Fitting a nanobody to a Herbaspirillum N-acetyltransferase

A methionine sits in a loop between two strands of an N-acetyltransferase from Herbaspirillum rubrisubalbicans. Our starting nanobody gathers around it and reaches across to a neighbouring helix. Every structure and outcome here is a computed prediction, and nothing has been measured in the lab.

The target: MASLGTLRLRLRLPYTRLMSSSYQVRQISKDDGETLRSIRIAALTDAPYAFGATLEEALAQPLDEFDATAARHATSETSTSFFLNHEMSVVGTVGAFIEAASSGQAYICALWLAPNHRGSNGATMLVDEANRWLFTRGVESVNAWVANSNARAAAFYRKFGFTPTARTQRLPSNPLELETLWVISRPTGKFYS

The starting nanobody: QVQLVESGGGLVQAEGSLRLSCLVSGDISDALFMGWYRQAPGKQREFVARIIRAGITEYADSVRGRFTISKDNSKKTLYLQMGSLQPEDTAVYYCRLLLVKKYWGQGTQVTVSS

Computed backbone of the complex, before any changes:
Amino acid sequence: MASLGTLRLRLRLPYTRLMSSSYQVRQISKDDGETLRSIRIAALTDAPYAFGATLEEALAQPLDEFDATAARHATSETSTSFFLNHEMSVVGTVGAFIEAASSGQAYICALWLAPNHRGSNGATMLVDEANRWLFTRGVESVNAWVANSNARAAAFYRKFGFTPTARTQRLPSNPLELETLWVISRPTGKFYS
Amino acid sequence: QVQLVESGGGLVQAEGSLRLSCLVSGDISDALFMGWYRQAPGKQREFVARIIRAGITEYADSVRGRFTISKDNSKKTLYLQMGSLQPEDTAVYYCRLLLVKKYWGQGTQVTVSS
């Protein structure tokens, strides 16, 4: 349930609206276990059924597991996370990973923005950075599972450039719900560094 | 720059109560969490209580049922109501705020006499 809006207001006069591009994306660091846990709990509180885990499961996970995830994501060549910062606040997140077992398929996951930051280009910035990280590592395409009931996420992914595939599966957190695999291919002629 | 100032510490008899306050110089409405930690002489700093974004509270097992954490966003203040205090609760208590950066207060001493 990544919720998106469009920054459609022309900045009339407020300096802060003119500075709406002050969003920054940063990669997770080894010290971000508390941040990772806190933002996942915020996301699940906002959208309890939009993710593969439940709020109760996230609350039950010890901080040590989030510390371990942050440490791994900070240096791994196959998985990571990004945070969206606005001024002094962390207001969004996305995960990225490359599967080891299958064909080495790449995914983004867990895309979320705080509700009062939907309608900005923050989701675009997060997905841009996650895709760049993955393409730099040689993958040919990036996948995202999108719940069929989540029309807002589908609209975002389509506008970004993803297209739906015929692959579906049941949503782990709610098996009565289907999700569809969406894909975007490496842009032709673009170099990644 | 965000500053955190703890107050309300002091000397109290066992089974007594104290209320700690942490005044924050900046907006706390979008904090990922706010919390209290403590450090007893010769020990490592340990978690006491926190409020996570959306109001969820968590407590260390050693204080559950005796301490209550709360906050008031309009007053930019985090509170810790400590009841049924024991000598083992003697420590310097630190306020912690998680935004993009991690912030610590200076600490306030709580001493519980037997």
């Amino acid at each position: 349930m990544a919720s998106l809006g469009t920054l459609r207001l022309r900045l009339r006069l407020p300096y802060t609206r003119l500075m709406s591009s002050s969003y920054q994306v940063r990669q997770i660091s080894k010290d971000d276990g508390e941040t990772l846990r806190s933002i996942r709990i915020a996301a699940l509180t906002d959208a309890p059924y939009a993710f593969g885990a439940t709020l109760e499961e996230a609350l039950a996970q010890p901080l040590d597991e989030f510390d371990a995830t942050a440490a791994r994501h900070a240096t791994s060549e196959t998985s990571t996370s990004f945070f969206l910062n606005h001024e002094m606040s962390v207001v969004g997140t996305v995960g990225a990973f490359i599967e080891a077992a299958s064909s080495g398929q790449a995914y983004i996951c867990a895309l979320w923005l705080a509700p009062n930051h939907r309608g900005s280009n923050g989701a675009t910035m997060l997905v841009d950075e996650a895709n760049r990280w993955l393409f730099t590592r040689g993958v040919e395409s990036v996948n995202a599972w999108v719940a069929n009931s989540n029309a807002r996420a589908a609209a975002f992914y389509r506008k970004f450039g993803f297209t739906p595939t015929a692959r579906t599966q049941r949503l782990p957190s709610n098996p009565l719900e289907l999700e569809t695999l969406w894909v975007i291919s490496r842009p032709t002629g673009k170099f990644y560094s | 720059q965000v500053q955190l100032v703890e107050s309300g510490g002091g000397l109290v008899q066992a089974e007594g109560s104290l209320r700690l306050s942490c005044l924050v110089s900046g907006d706390i409405s979008d904090a990922l969490f706010m919390g209290w930690y403590r450090q007893a002489p010769g020990k490592q700093r340990e978690f006491v209580a926190r409020i996570i974004r959306a109001g969820i509270t968590e407590y260390a097992d050693s204080v559950r049922g005796r301490f209550t954490i709360s906050k008031d966003n309009s007053k930019k203040t985090l509170y810790l109501q400590m009841g049924s205090l024991q000598p083992e609760d003697t420590a310097v208590y630190y306020c912690r705020l998680l935004l993009v950066k991690k912030y610590w207060g200076q600490g306030t001493q709580v001493t519980v006499s037997s």

Residues are numbered sequentially along each chain, without an antibody numbering scheme. The methionine is the target's Met88, and the helix carries Glu34, Arg37, Ser38 and Ala42. Each round mutates the reference, meaning the best design up to that point.

1. What happens when the nanobody takes Leu32Gln and Leu99Val together? Leu32, in CDR1, rests against the target's Thr35, Ser38 and Val90, while Leu99, in CDR3, leans on Met88. The pair is predicted to diminish binding sharply, and the reference stays. The mutant cannot be placed on the target with any confidence. A polar amide may suit the first spot poorly, or valine may be too short for the second, but this round cannot separate the two.

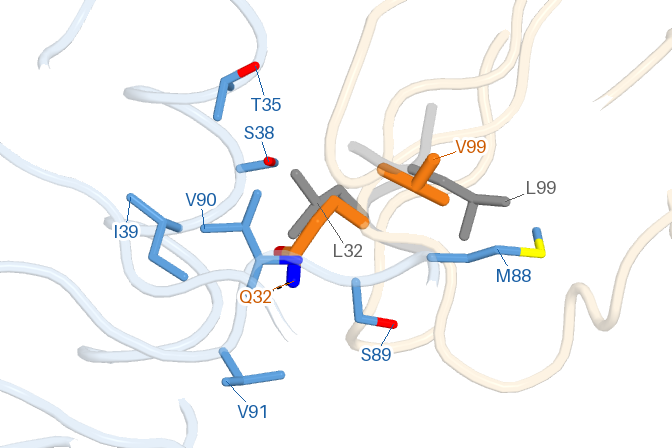
Leu32Gln and Leu99Val near the target's Thr35, Ser38, Met88 and Val90, with old side chains in gray, new ones in orange and target residues in blue. Dashes in these pictures mark polar contacts in a single prediction; the discussion ignores those that don't recur across predictions.

2. How does Val100Leu fare in CDR3? Val100 lies against the target's Asn85, Met88 and Ser89, and its backbone hydrogen-bonds to that of Met88. The mutation is predicted to diminish binding and is dropped. Leucine keeps all those contacts, and the nanobody's Ile52 even picks up Ser38, so the contacts do not explain the loss. One possibility is that valine's branch next to the backbone favors the extended shape this pairing needs.

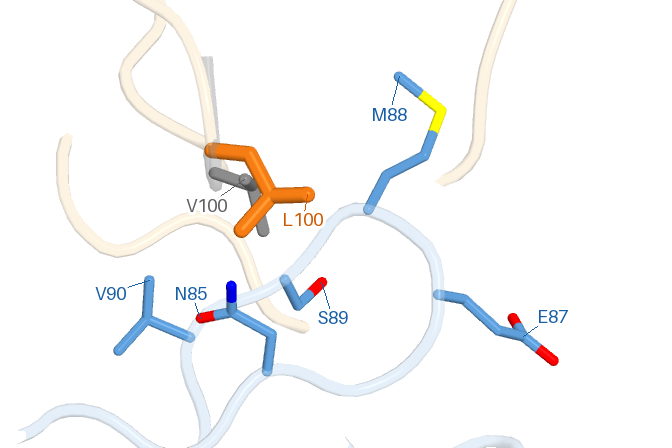
Val100Leu beside the target's Asn85, Met88 and Ser89.

3. What does Arg53Leu do in CDR2? The arginine only brushes the target's Ala42, Val90, Ala114 and Asn116. This swap is predicted to boost binding, and the mutant becomes the reference. Leu53 settles against Ala42, and its neighbour Ile52 gains contact with Ser38. A largely nonpolar patch probably suits a compact hydrocarbon better than a long, charged side chain with no acidic partner.

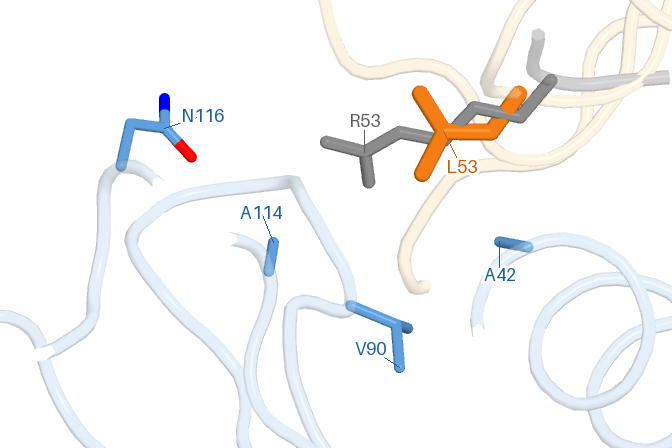
Arg53Leu among the target's Ala42, Val90, Ala114 and Asn116.

4. How do two aromatic rings, Ile52Trp and Leu53Phe, work out in CDR2? Ile52 touches the target's Ser38 and Ile41, and Leu53 touches Ala42. Together they are predicted to diminish binding greatly, so neither is kept. Both rings retain the old partners, with tryptophan adding Arg37 and phenylalanine adding Ala114. More contact evidently need not mean a better fit. Crowding against the helix is plausible, though either ring could be responsible.

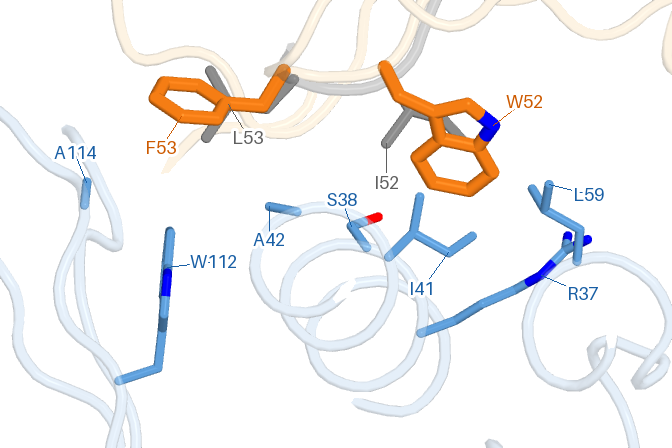
Ile52Trp and Leu53Phe with the target's Arg37, Ser38, Ile41, Ala42 and Ala114.

5. What comes of Glu58Asp, which shortens an acid in CDR2 by one carbon? Glu58 forms a salt bridge with the target's Arg37. The mutation is predicted to diminish binding steeply, and glutamate stays. Aspartate loses the bridge and only grazes Leu59, while the nanobody's Ile52 slips off Ser38. The charge is unchanged, so the likely problem is reach.

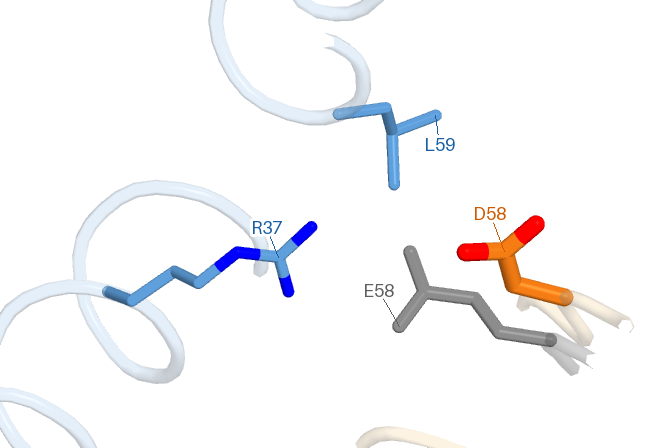
Glu58Asp near the target's Arg37 and Leu59.

6. And what of Leu53Met combined with Glu58Val? In the reference, these CDR2 residues supply the contact with the target's Ala42 and the salt bridge to Arg37. The combination is predicted to diminish binding by a wide margin and is discarded. Met53 keeps Ala42 and reaches Trp112, and the nanobody's Asp30 meets Val91, but Val58 finds no lasting partner. Losing the bridge would fit round 5, although methionine's own effect remains unknown.

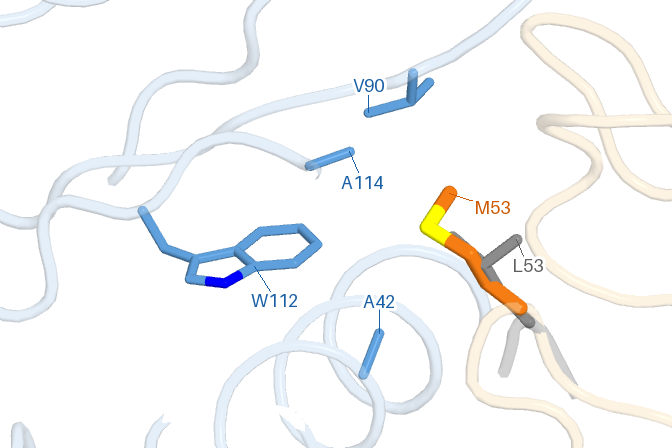
Leu53Met among the target's Ala42, Val90, Trp112 and Ala114.

7. How does CDR1 respond to Leu32Pro? Leu32 now nestles among the target's Thr35, Ser38, Ile39 and Val90. Proline is predicted to diminish binding severely, leaving the reference as it is. No reliable bound arrangement emerges. Proline has less reach than leucine and constrains the backbone, and either could unsettle a contact that spans helix and strand.

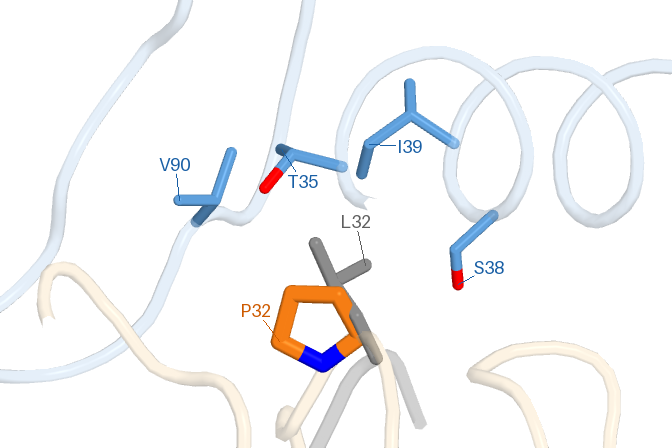
Leu32Pro facing the target's Thr35, Ser38, Ile39 and Val90.

8. What if Leu32Ser is paired with Val100Leu? Leu32 fills that same spot by the target's Ile39 and Val90, and Val100 lines Asn85, Met88 and Ser89. This pair is predicted to diminish binding and is not carried forward. Ser32 trades leucine's packing for a backbone hydrogen bond to Ser38, and Leu100 keeps its backbone bond but loses Ser89. Other contacts shuffle: the nanobody's Leu53 also bonds to Ser38 through its backbone, while Ile52 lets go of it. Since Val100Leu was unfavorable alone, serine's share of the loss is unclear.

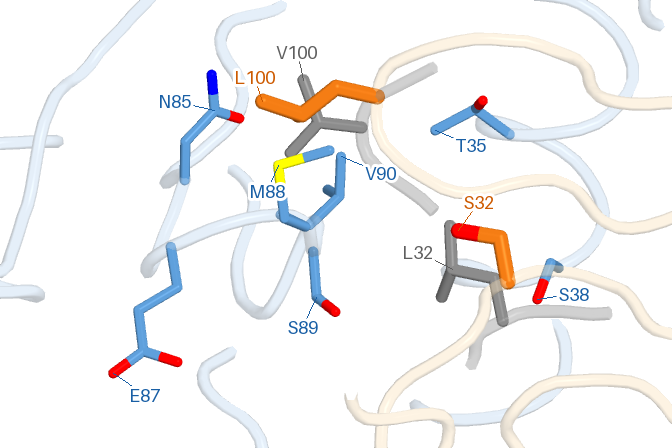
Val100Leu and Leu32Ser with the target's Thr35, Ser38, Asn85, Met88 and Ser89.

9. What is the effect of Lys102Gly in CDR3? The lysine hydrogen-bonds to the backbone of the target's Asp31. Removing the side chain is predicted to leave binding about the same, so the reference keeps its lysine. Glycine makes no persistent contact with the target. The original bond probably contributes little, as is common for a flexible side chain that water can also satisfy.

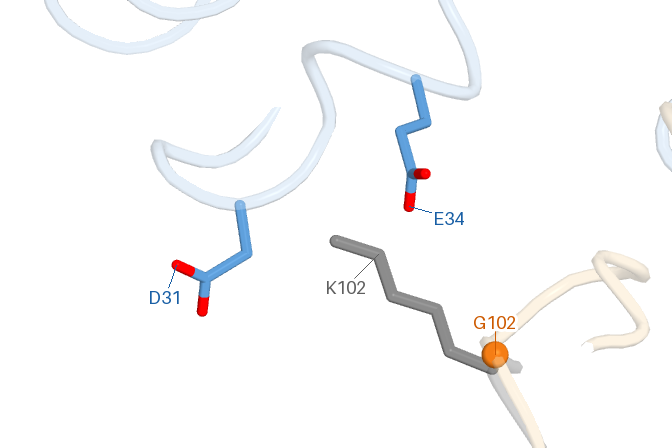
Lys102Gly near the target's Asp31 and Glu34.

10. Where does Leu32Phe lead? The leucine it replaces sits against the target's Thr35, Ser38, Ile39 and Val90. The ring is predicted to diminish binding drastically, and Leu32 remains. Once again, the complex has no trustworthy predicted arrangement. Phenylalanine is hydrophobic too, so this spot seems to select for size and shape as well as nonpolar character.

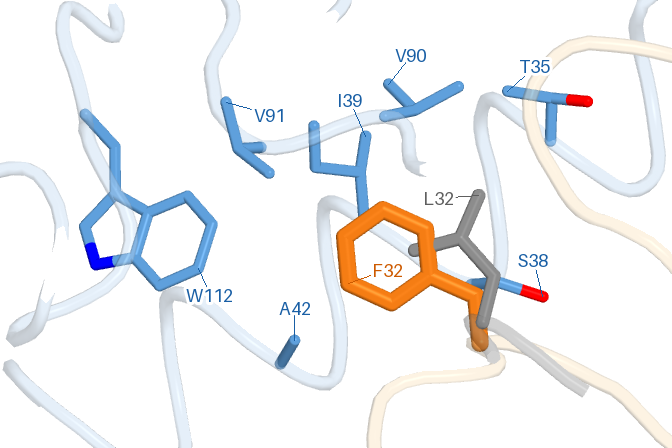
Leu32Phe surrounded by the target's Thr35, Ser38, Ile39, Val90 and Trp112.

11. What follows from Asp30Asn in CDR1? Asp30 lies in only light contact with the target's Ser89, Asn116 and His117. The amide is predicted to boost binding and joins the reference. Asn30 still just skims Ser89 and Asn116, so no new contact accounts for the gain. A neutral group of similar size may simply be easier to shield from water here than a charged one.

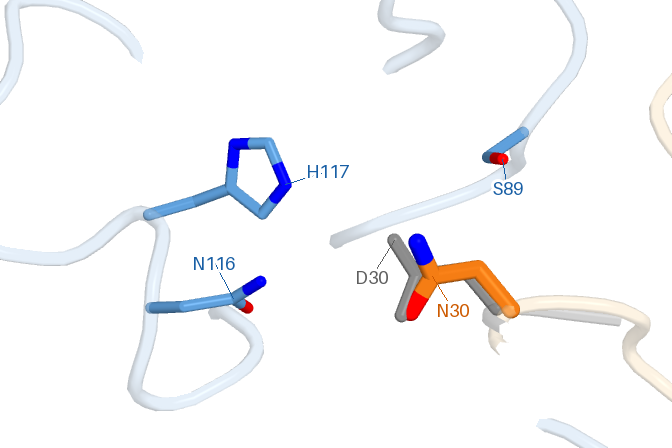
Asp30Asn beside the target's Ser89, Asn116 and His117.

12. How does Leu98Thr play out in CDR3? Leu98 presses against the target's Glu34. Threonine is predicted to diminish binding, so it is set aside. It makes only glancing contact with Glu34 and Thr35. The nanobody's Leu32 gains a backbone hydrogen bond to Ser38, but Ile52, Ala54 and Ile56 lose Ser38, Thr45 and Leu59, respectively. Leucine may cover the glutamate's hydrocarbon stem and thereby help seat CDR2 farther along the helix.

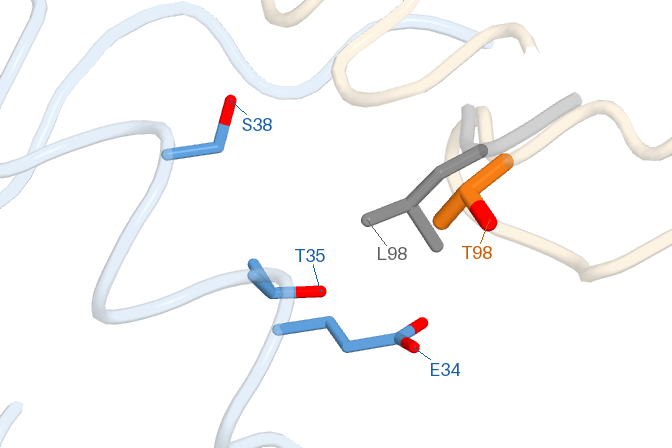
Leu98Thr near the target's Glu34, Thr35 and Ser38.

13. What do Ile56Ala and Val100Ile do together? Ile56, in CDR2, touches the target's Leu55 and Leu59, while Val100 runs along Asn85, Met88 and Ser89. The two are predicted to boost binding, and both enter the reference. Ala56 only brushes Ile41 and Thr45, whereas Ile100 keeps valine's contacts and backbone bond. Elsewhere, the nanobody's Asn30 hydrogen-bonds to Asn116, Leu53 reaches Trp112 and Ala54 meets Ala42, though Leu32 loses Ser38. Trimming position 56 may let CDR2 settle, and isoleucine shares the early branch that valine has and leucine lacks. Neither mutation can be credited separately.

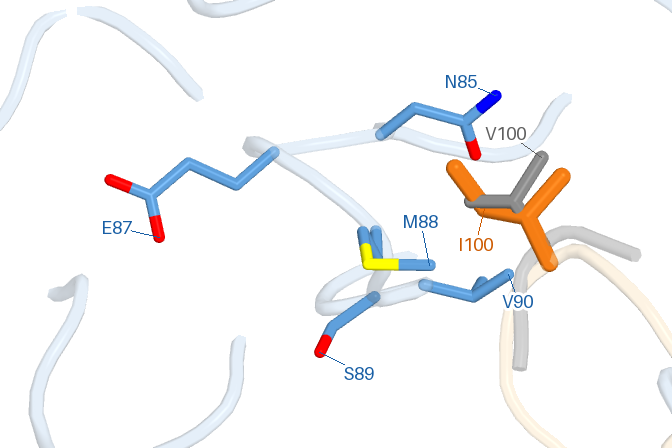
Val100Ile alongside the target's Asn85, Met88 and Ser89.

14. What about Asn30Arg in CDR1? Asn30 now makes a hydrogen bond to the target's Asn116. Arginine is predicted to diminish binding heavily, and the reference is unchanged. The bond disappears, leaving faint contact with Ser89, Asn116 and His117. The nanobody's Leu32 regains Ser38, but Leu53, Ala54 and Glu58 part from Trp112, Ala42 and Leu59, respectively. With asparagine ahead of both aspartate and arginine, this position appears to prefer a small, neutral polar group.

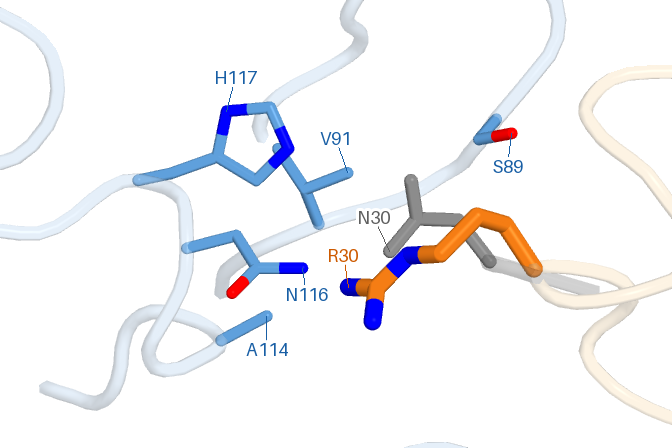
Asn30Arg near the target's Ser89, Asn116 and His117.

15. How does the interface take Phe33Ala in CDR1? The phenylalanine ring lies against the target's Glu34. Removing it is predicted to boost binding, making this mutant the new reference. Ala33 hardly reaches Ser38, but the nanobody's Leu32 recovers its contact there and Ile52 gains Ala42. Meanwhile, Leu53 leaves Trp112, and Lys102 loses a salt bridge it had formed with Glu34. The ring may have been keeping its neighbours from fitting closely against the helix.

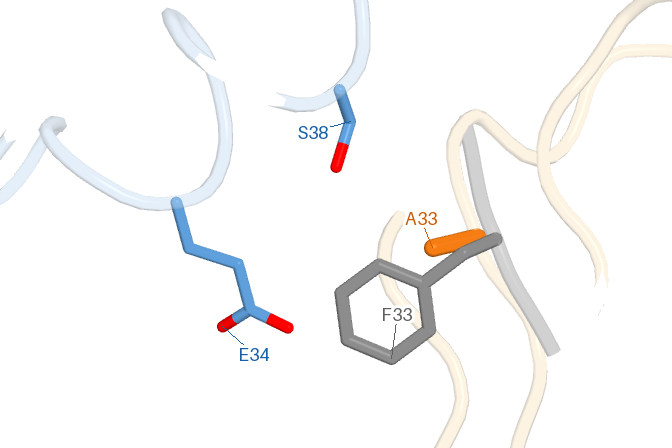
Phe33Ala next to the target's Glu34 and Ser38.

16. What does Arg96Tyr change at the base of CDR3? Arg96 forms a salt bridge with the target's Glu34. Tyrosine is predicted to make little difference to binding, so arginine is retained. Tyr96 hydrogen-bonds to Glu34 and lies against it. The nanobody's Lys102 switches from the Asp31 backbone to a salt bridge with Glu34, and Tyr103 touches Met88. These replacements probably make up for the lost bridge.

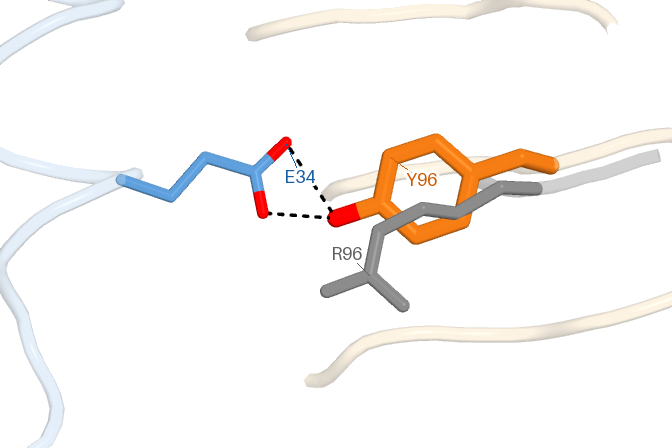
Arg96Tyr beside the target's Glu34.

The best design overall is the one from round 15, carrying Asp30Asn, Phe33Ala, Arg53Leu, Ile56Ala and Val100Ile. Together, these mutations are predicted to boost binding greatly over the start, and the interface is modelled with confidence.

Its sequence: QVQLVESGGGLVQAEGSLRLSCLVSGDISNALAMGWYRQAPGKQREFVARIILAGATEYADSVRGRFTISKDNSKKTLYLQMGSLQPEDTAVYYCRLLLIKKYWGQGTQVTVSS

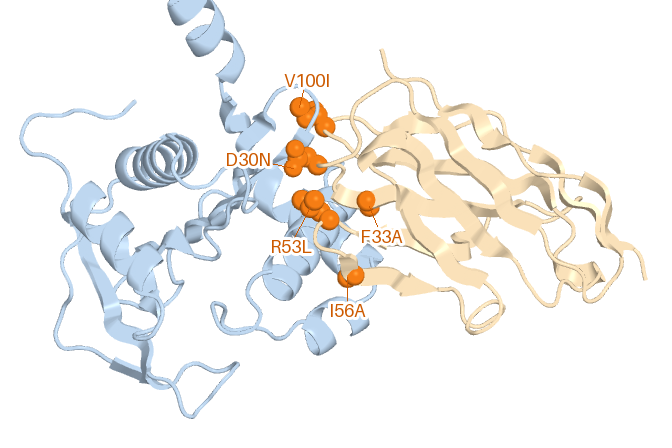
The whole final complex, with the target in pale blue, the nanobody in pale orange and the side chains that differ from the start as orange spheres.

So what does this target want? The predictions favor compact nonpolar side chains along its helix: the nanobody's Leu32 between Ile39 and Val90, Ile52 and Leu53 around Ala42, and Leu98 over Glu34. At the target's Met88, they favor the arrangement of Val2 and Leu99 against the methionine, with valine or isoleucine at position 100 pairing backbone to backbone.

Among polar contacts, the predictions favor a full-length glutamate at nanobody position 58 to reach the target's Arg37, and a neutral asparagine at 30 beside Asn116. The target's Glu34 accepts either arginine or tyrosine at 96, and the Lys102 side chain looks dispensable. Alanine is favored at 33, and also appears at 56, though it was tested there only alongside Val100Ile.

The choices to avoid in the nanobody, by these predictions, are proline or phenylalanine at 32, paired aromatic rings at 52 and 53, arginine at 30 or 53, a shortened acid at 58, threonine at 98 and leucine at 100.